# Reading a nanobody interface on a Rhodococcus ferredoxin

A single histidine stands out in this site, a polar ring among loop residues that are mostly alanine and proline. The target is the ferredoxin subunit of a Rhodococcus non-heme iron oxygenase, and the binder is a 112-residue nanobody.

Target sequence: MESTKARLCSFSDLKEGDVIKASSDPPIAAYLVNGEVFATSNICTHGNSELSDGYLDGDRIECGLHLAQFCIRTGAPGAPAAVPLATYNVEVIDGDVYVDLPAQPI

Starting nanobody: EVQLVESGGGLVQAGGSLRLSCVASGITSSDSTQAWYRQPPGNERDWVATIWDGKPYYADSVKGRFTVSRDNAKNTLYLQMNSLEPEDTATYYCWDHDYDIWGQGTLVTVSS

Co-folded model of the target and the binder:
């Protein structure tokens, strides 16, 4: 396995239709949409603002500073954004939200 | 006047290749951020690939098959499309981030 599982938050920290800052290092935002949890980089690729301060509309997160939009499922940008967000595999285990992170060799 | 003009679209059989070009005029674009989007028939415009700070980025659906590149001397953005599938059928548009402009599009049809 070239990935490790990292705990982000309790599932109870998430509200339907909401986004939170789930980690600062690496910067990860977590989303709850239709009962499903998603995770992306929390750094907007358009302007380096935090997406957790933005606006979630369905499965699209809008950066609050520059109104760039991204798909939370795939990270795909919509103009005026040009660069995709990183996305993470998510599991909910015993009421806690986990993501797979790339392993770092030492 | 600032314009983007795409070309190179056409009909190709599955497994084939095409190279799209997007010629920019009125833009000095040595460090420009430019992208390809595509619109399949009856669907929304989807992101395909971006050149940003000299680095390419790709949608998962095209990774390994498509290559975006740029010739600064010709002010031209390219999309090399290999191993084409019918699902790649779409009108392909280039987009310039800094000017927020689109080309008119070039149609790619991939037959099985």
């Amino acid at each position: 396995m070239e990935s490790t599982k990292a705990r982000l938050c309790s599932f109870s920290d998430l509200k339907e239709g909401d986004v939170i800052k789930a980690s600062s290092d690496p910067p990860i935002a977590a989303y709850l949409v239709n009962g499903e949890v998603f995770a992306t980089s929390n750094i907007c690729t358009h302007g380096n603002s935090e997406l957790s301060d933005g606006y979630l509309d369905g499965d699209r997160i809008e950066c609050g500073l520059h109104l760039a939009q991204f798909c939370i499922r795939t990270g795909a940008p919509g103009a005026p954004a040009a660069v995709p967000l990183a996305t993470y595999n998510v599991e909910v285990i015993d009421g806690d939200v986990y993501v797979d992170l790339p392993a770092q060799p030492i | 006047e600032v314009q983007l003009v795409e070309s190179g679209g056409g009909l190709v059989q599955a497994g084939g290749s095409l190279r799209l070009s997007c010629v920019a005029s009125g833009i000095t674009s040595s460090d420009s951020t430019q992208a390809w989007y595509r619109q399949p028939p009856g669907n929304e415009r989807d992101w395909v690939a971006t050149i940003w700070d000299g680095k390419p980025y790709y949608a998962d659906s095209v990774k390994g098959r498509f290559t975006v590149s740029r010739d600064n001397a010709k002010n031209t953005l390219y999309l090399q499309m290999n191993s084409l599938e019918p699902e790649d059928t779409a009108t392909y548009y280039c987009w310039d981030h800094d000017y927020d402009i689109w080309g008119q599009g070039t149609l790619v049809t991939v037959s099985s």

Numbering runs sequentially along each chain, with no antibody scheme. On the target, the histidine is H46, next to T45, and the rest of the site lies in the loop from T74 to P84. Every structure and binding effect here is computed, and none is measured. Each mutant is compared with the parent, meaning the best design so far.

## Y57L and H97N

These replacements fall in the binder's CDR2 and CDR3. The starting design has no reliable placement on the target, so neither old residue has known partners. The mutant is predicted to bind less strongly than the parent. It also lacks a dependable pose, leaving no contacts to explain the loss.

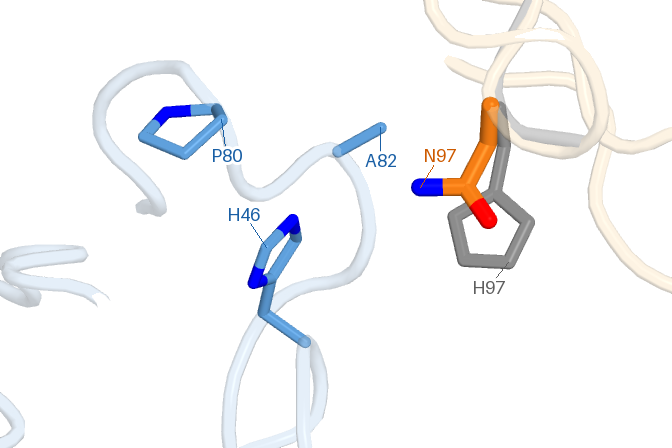
H97N near target H46, P80 and A82, with the old binder laid onto the new pose, the old side chain gray, the new one orange and target residues blue. Dashes in these pictures mark polar contacts in a single prediction; only those that persist from model to model count as bonds in the text.

## T50D and Y57F

In the same unplaced parent, CDR2 gains a carboxylate at 50 and loses a hydroxyl at 57. We'd expect weaker binding from this mutant. Its placement is still uncertain, and the starting design remains the parent.

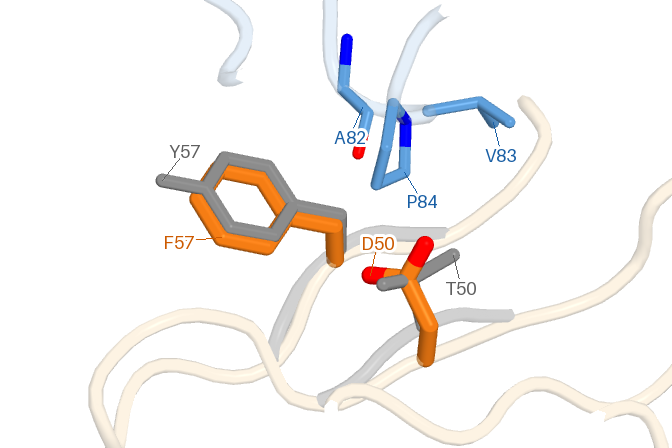
Y57F and T50D near target A82, V83 and P84, with the old binder laid onto the new pose.

## W52Q, K55T and D100E

Here CDR2 gives up an indole and a positive charge, while an acid in CDR3 grows by one methylene. The old residues have no assignable contacts. The resulting binder is predicted to hold the target more tightly, and it becomes the parent.

We now have a pose to read. Binder Q52 grazes target V83, E100 brushes target H46 and P80, and T55 makes no consistent contact. Such light touches hardly explain the gain, and we cannot apportion it among the replacements.

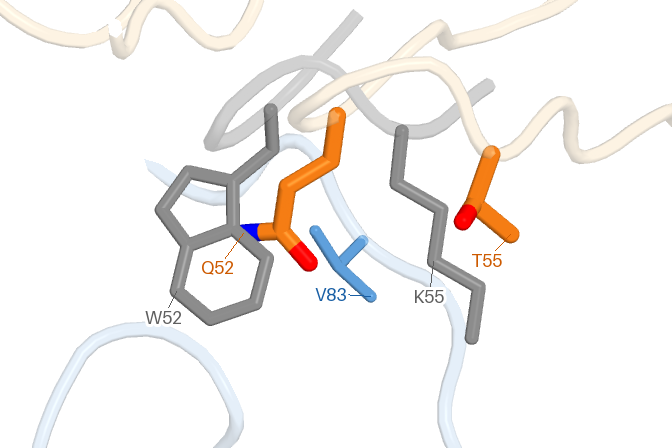
W52Q and K55T, with target V83.

## W95A

Binder W95, in CDR3, rests against target A79 and P80, and alanine removes its whole ring system. Predicted recognition of the target is much poorer, and the pose becomes unreliable. An indole offers a broad, flat face for a proline to lie on, so this tryptophan probably anchors the loop. It stays.

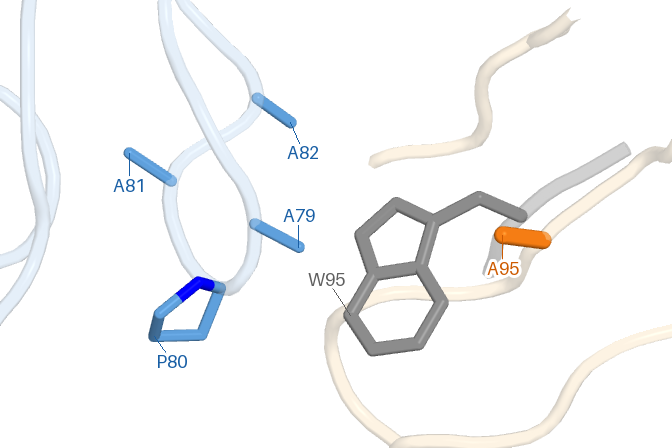
W95A, with target A79, P80, A81 and A82.

## H97E and D98N

Binder H97 lies against target H46, A81 and A82, while its CDR3 neighbor D98 has no lasting contact. With both replaced, binding is expected to increase greatly, and both are carried forward.

E97 stays against target H46 and A82 and adds a hydrogen bond to the A82 backbone; N98 remains uninvolved. That bond is a plausible source of the gain, though this mutant alone cannot separate the replacements.

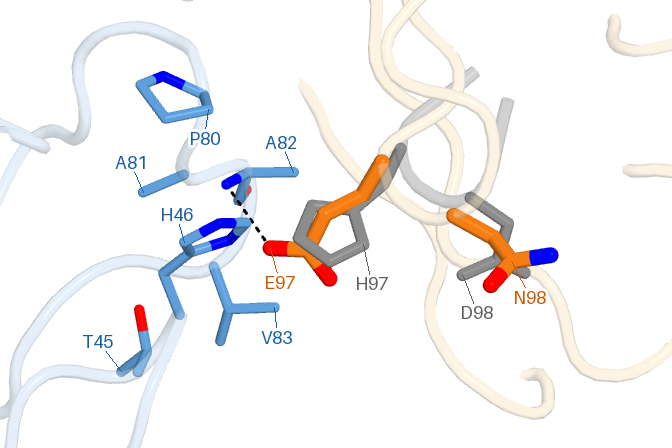
H97E and D98N, with target T45, H46 and P80 through V83.

## S29I, T33I and E97Y

In CDR1, S29 makes no regular contact and T33 just reaches target A82 and V83. Both become isoleucine, while E97, with its bond to the target A82 backbone, becomes tyrosine. Honestly, the prediction looks like a big step backward.

I29 finds no partner, I33 settles against target A82 and V83, and Y97 bonds to the H46 backbone in place of A82. Elsewhere, binder Y37 leaves target G78, and the parent's hydrogen bonds from W95 to the target P80 backbone and from E100 to target H46 disappear. The added bulk may displace the binder.

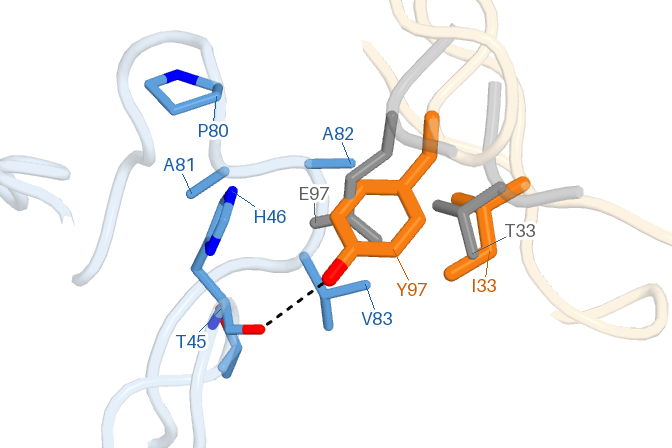
E97Y and T33I, with target T45, H46 and P80 through V83.

## T33L and A35R

Binder T33 and A35, both in CDR1, skim target A82, with T33 also near V83. Assessed by prediction, the mutant binds far less strongly than the parent and has no trustworthy pose. A long, charged arginine seems ill suited to a spot beside a target alanine, but the leucine could also be responsible.

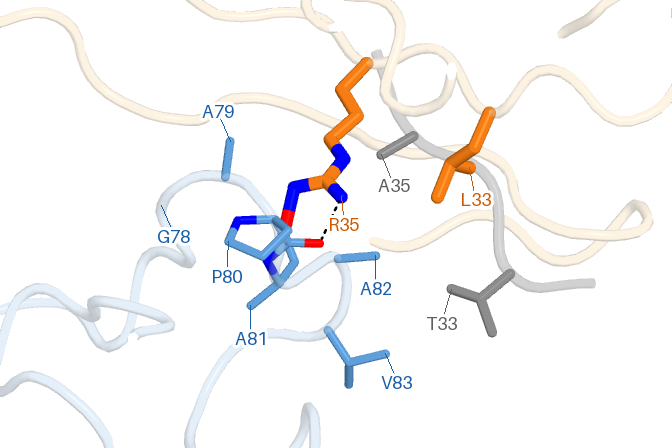
A35R and T33L, with target G78 through V83.

## P56L

This CDR2 proline has no persistent contact with the target. For the leucine mutant, we'd expect stronger binding, and it takes over as parent. L56 does not engage the target either, so contacts offer no explanation. Removing proline's backbone constraint might let neighboring binder Y57 sit better, but that is conjecture.

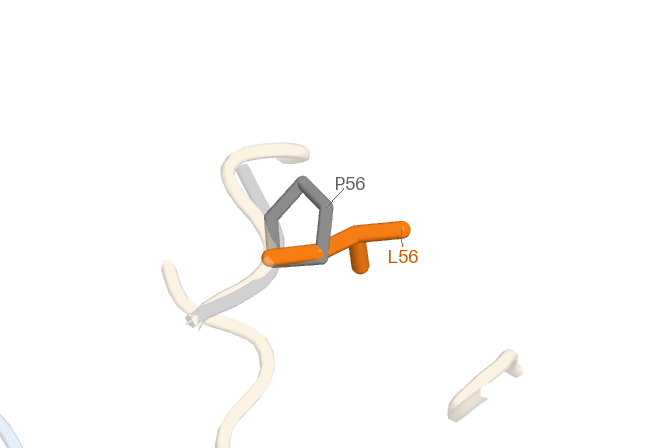
P56L, with no target residue close enough to be drawn.

## Y57S

Binder Y57 lies across target V83 and P84. With serine there, the modelled binder holds on more loosely than the parent. S57 keeps P84 but loses V83, suggesting that it takes a large side chain to cover both nonpolar residues. The tyrosine stays.

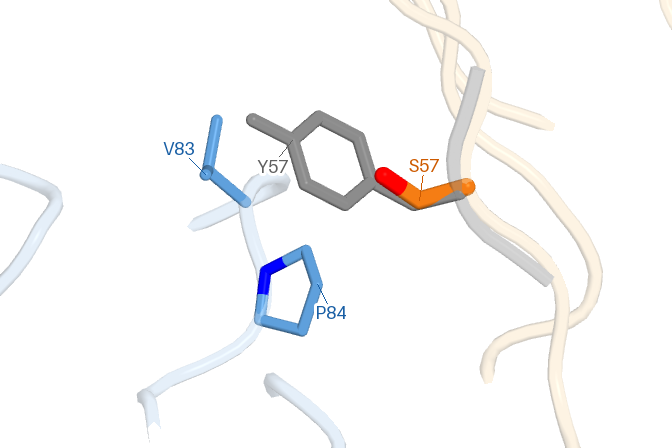
Y57S, with target V83 and P84.

## T50L

Binder T50, in CDR2, touches target A82 and hydrogen-bonds to its backbone. With leucine in its place, predicted recognition is much poorer, and no convincing pose remains. Leucine is larger and has no hydroxyl, so it probably both crowds the loop and forfeits the bond.

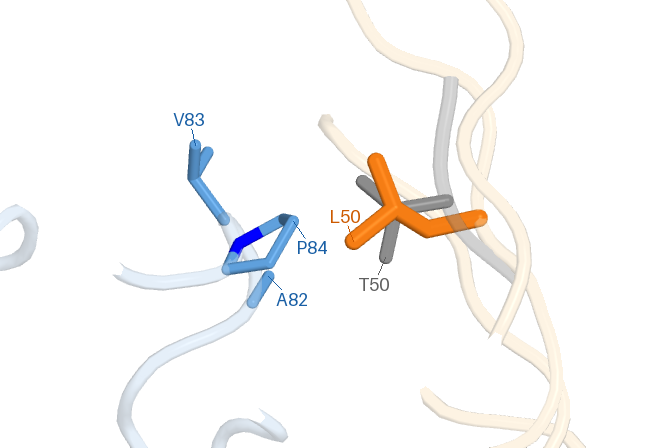
T50L, with target A82, V83 and P84.

## T50S and W95V

Both binder residues shrink: T50, bonded to the target A82 backbone, and W95, which covers target A79 and P80 and bonds to the P80 backbone. Binding is expected to decrease sharply.

S50 preserves threonine's contacts, whereas V95 retains only a nonpolar contact with P80. Binder A35 now meets target A82, and Y37 gains bonds to the target P77 and G78 backbone, but these do not compensate. Given W95A, the missing indole is the likelier cause, although serine is not tested alone.

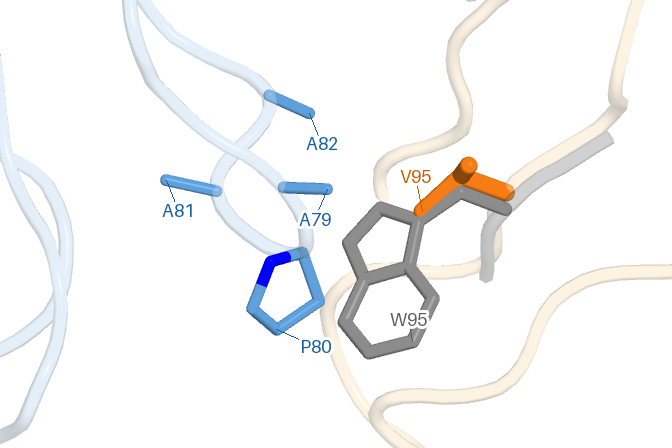
W95V, with target A79, P80, A81 and A82.

## Y57W

The binder tyrosine over target V83 and P84 becomes a larger aromatic. In the prediction this looks like a wash, and the parent is kept. W57 covers the same pair, but binder Q52 loses target V83 and W95 loses target A79. Either ring appears to serve, with no net return on the extra size.

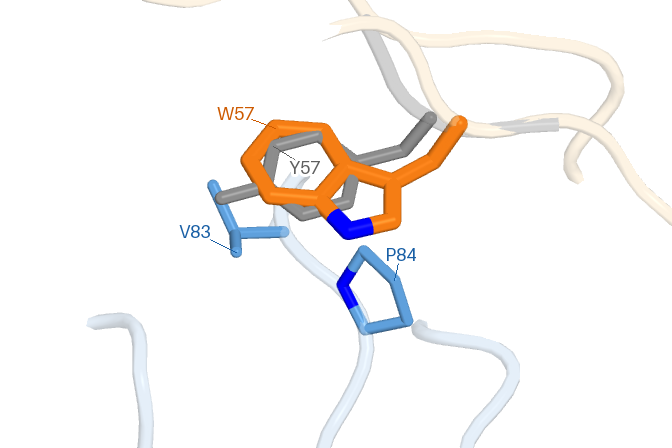
Y57W, with target V83 and P84.

## E100N

Binder E100 hydrogen-bonds to target H46, and asparagine is shorter and neutral. The mutant is computed to bind less strongly than the parent. N100 loses the bond and only grazes target P80. A carboxylate is a good acceptor for a histidine NH, so reach, charge or both may matter.

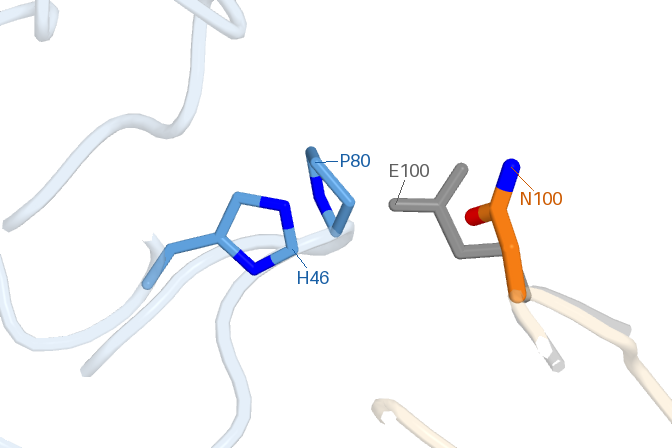
E100N, with target H46 and P80.

## E97L

In this parent, binder E97 fits against target H46, A81 and A82 and bonds to the A82 backbone. With leucine, we'd expect weaker binding. L97 touches only A82 and makes no hydrogen bond, while binder W95 loses target A79 and E100 loses its bond to H46. The glutamate seems to help hold the rest of CDR3 in position.

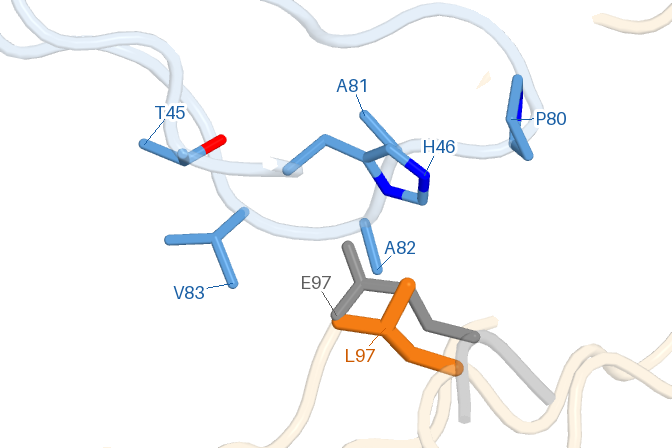
E97L, with target T45, H46 and P80 through V83.

## Y57I, E97M and E100L

Aliphatic side chains replace binder Y57, which covers target V83 and P84, and E97 and E100, bonded to target A82 and H46 respectively. The binder's predicted hold is far looser than the parent's.

I57 keeps only P84, M97 lies against A81 and A82 without a bond, and L100 merely brushes H46 and P80. Binder Q52 also leaves target V83. The losses probably add up, echoing the single replacements at these positions.

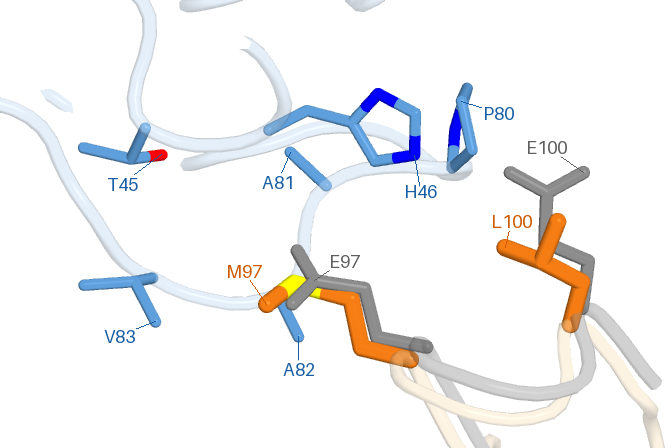
E97M and E100L, with target T45, H46 and P80 through V83.

## T33I, T50S and E97D

These replacements are modest. Binder T33 lightly touches target A82 and V83, while T50 and E97 both contact A82 and bond to its backbone. Predicted recognition is much poorer than the parent's.

I33 rests on target V83, and S50 keeps its bond but loses the close fit against A82. D97 bonds to target H46 instead of A82, while binder E100 loses its H46 bond and W95 loses target A79. Aspartate may be too short to reach the backbone, though the other replacements could share the blame.

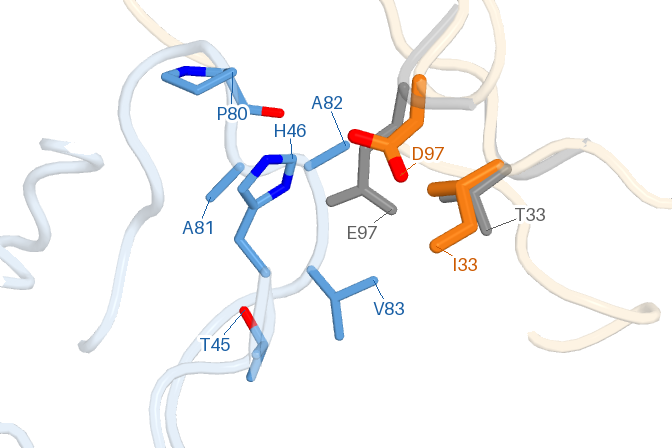
E97D and T33I, with target T45, H46 and P80 through V83.

## E97H

This restores the binder's original histidine in place of the glutamate that spans target H46, A81 and A82. Binding is expected to fall steeply relative to the parent. H97 still meets H46 but gives up A81 and A82, bonding to the target P80 backbone instead. Because N98 stays in place, this isolates position 97 and supports glutamate as a major contributor to the earlier gain.

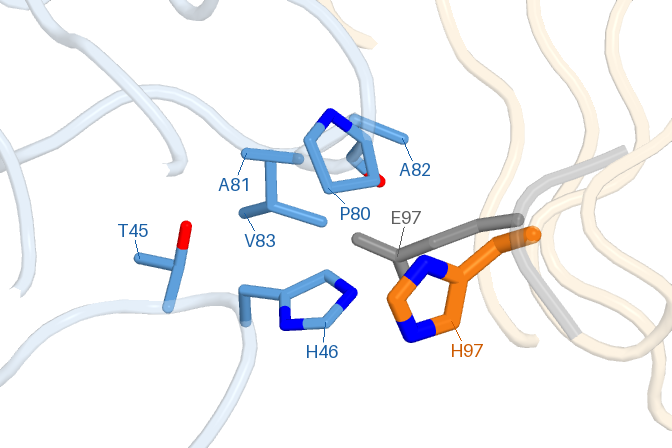
E97H, with target T45, H46 and P80 through V83.

## What this target asks of a binder

The best design overall is the P56L mutant, carrying W52Q, K55T, P56L, H97E, D98N and D100E. It is predicted to bind far better than the start, with moderate confidence in the interface.

Final nanobody: EVQLVESGGGLVQAGGSLRLSCVASGITSSDSTQAWYRQPPGNERDWVATIQDGTLYYADSVKGRFTVSRDNAKNTLYLQMNSLEPEDTATYYCWDENYEIWGQGTLVTVSS

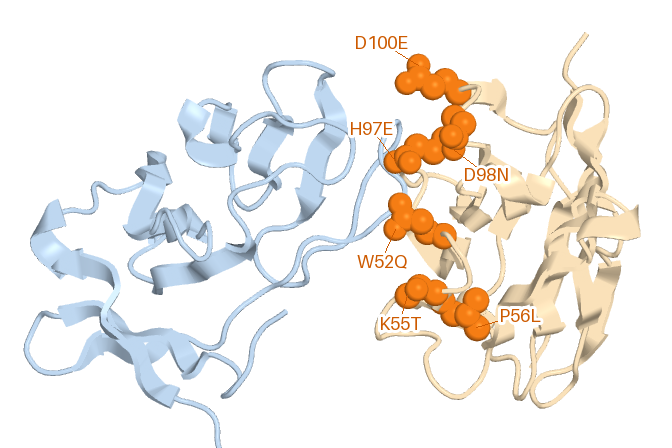
The whole final complex, with the target pale blue, the binder pale orange and side chains that differ from the start as orange spheres.

The target loop offers small nonpolar side chains and accessible backbone, and the predictions favor covering the former with aromatics while hydrogen-bonding to the latter. They favor tryptophan at binder 95 over target A79 and P80, and tyrosine or tryptophan at 57 over target V83 and P84, with Q52 alongside V83.

The binder framework contributes too, though these residues are never varied. Y37 covers target G78 and A79 and bonds to the A79 and A81 backbone. W47 lies against target A76, P77 and P84 and bonds to the A82 backbone, and W102 meets target A79.

For the polar contacts, the predictions favor a small hydroxyl residue at binder 50, with threonine the best supported, and glutamate at 97, both bonded to the target A82 backbone. They also favor glutamate at 100 to reach target H46. They disfavor shrinking 95 or 57, putting leucine at 50, and making either glutamate shorter or nonpolar. Added bulk at binder 33 and 35 warrants caution, although it appears only in combined replacements.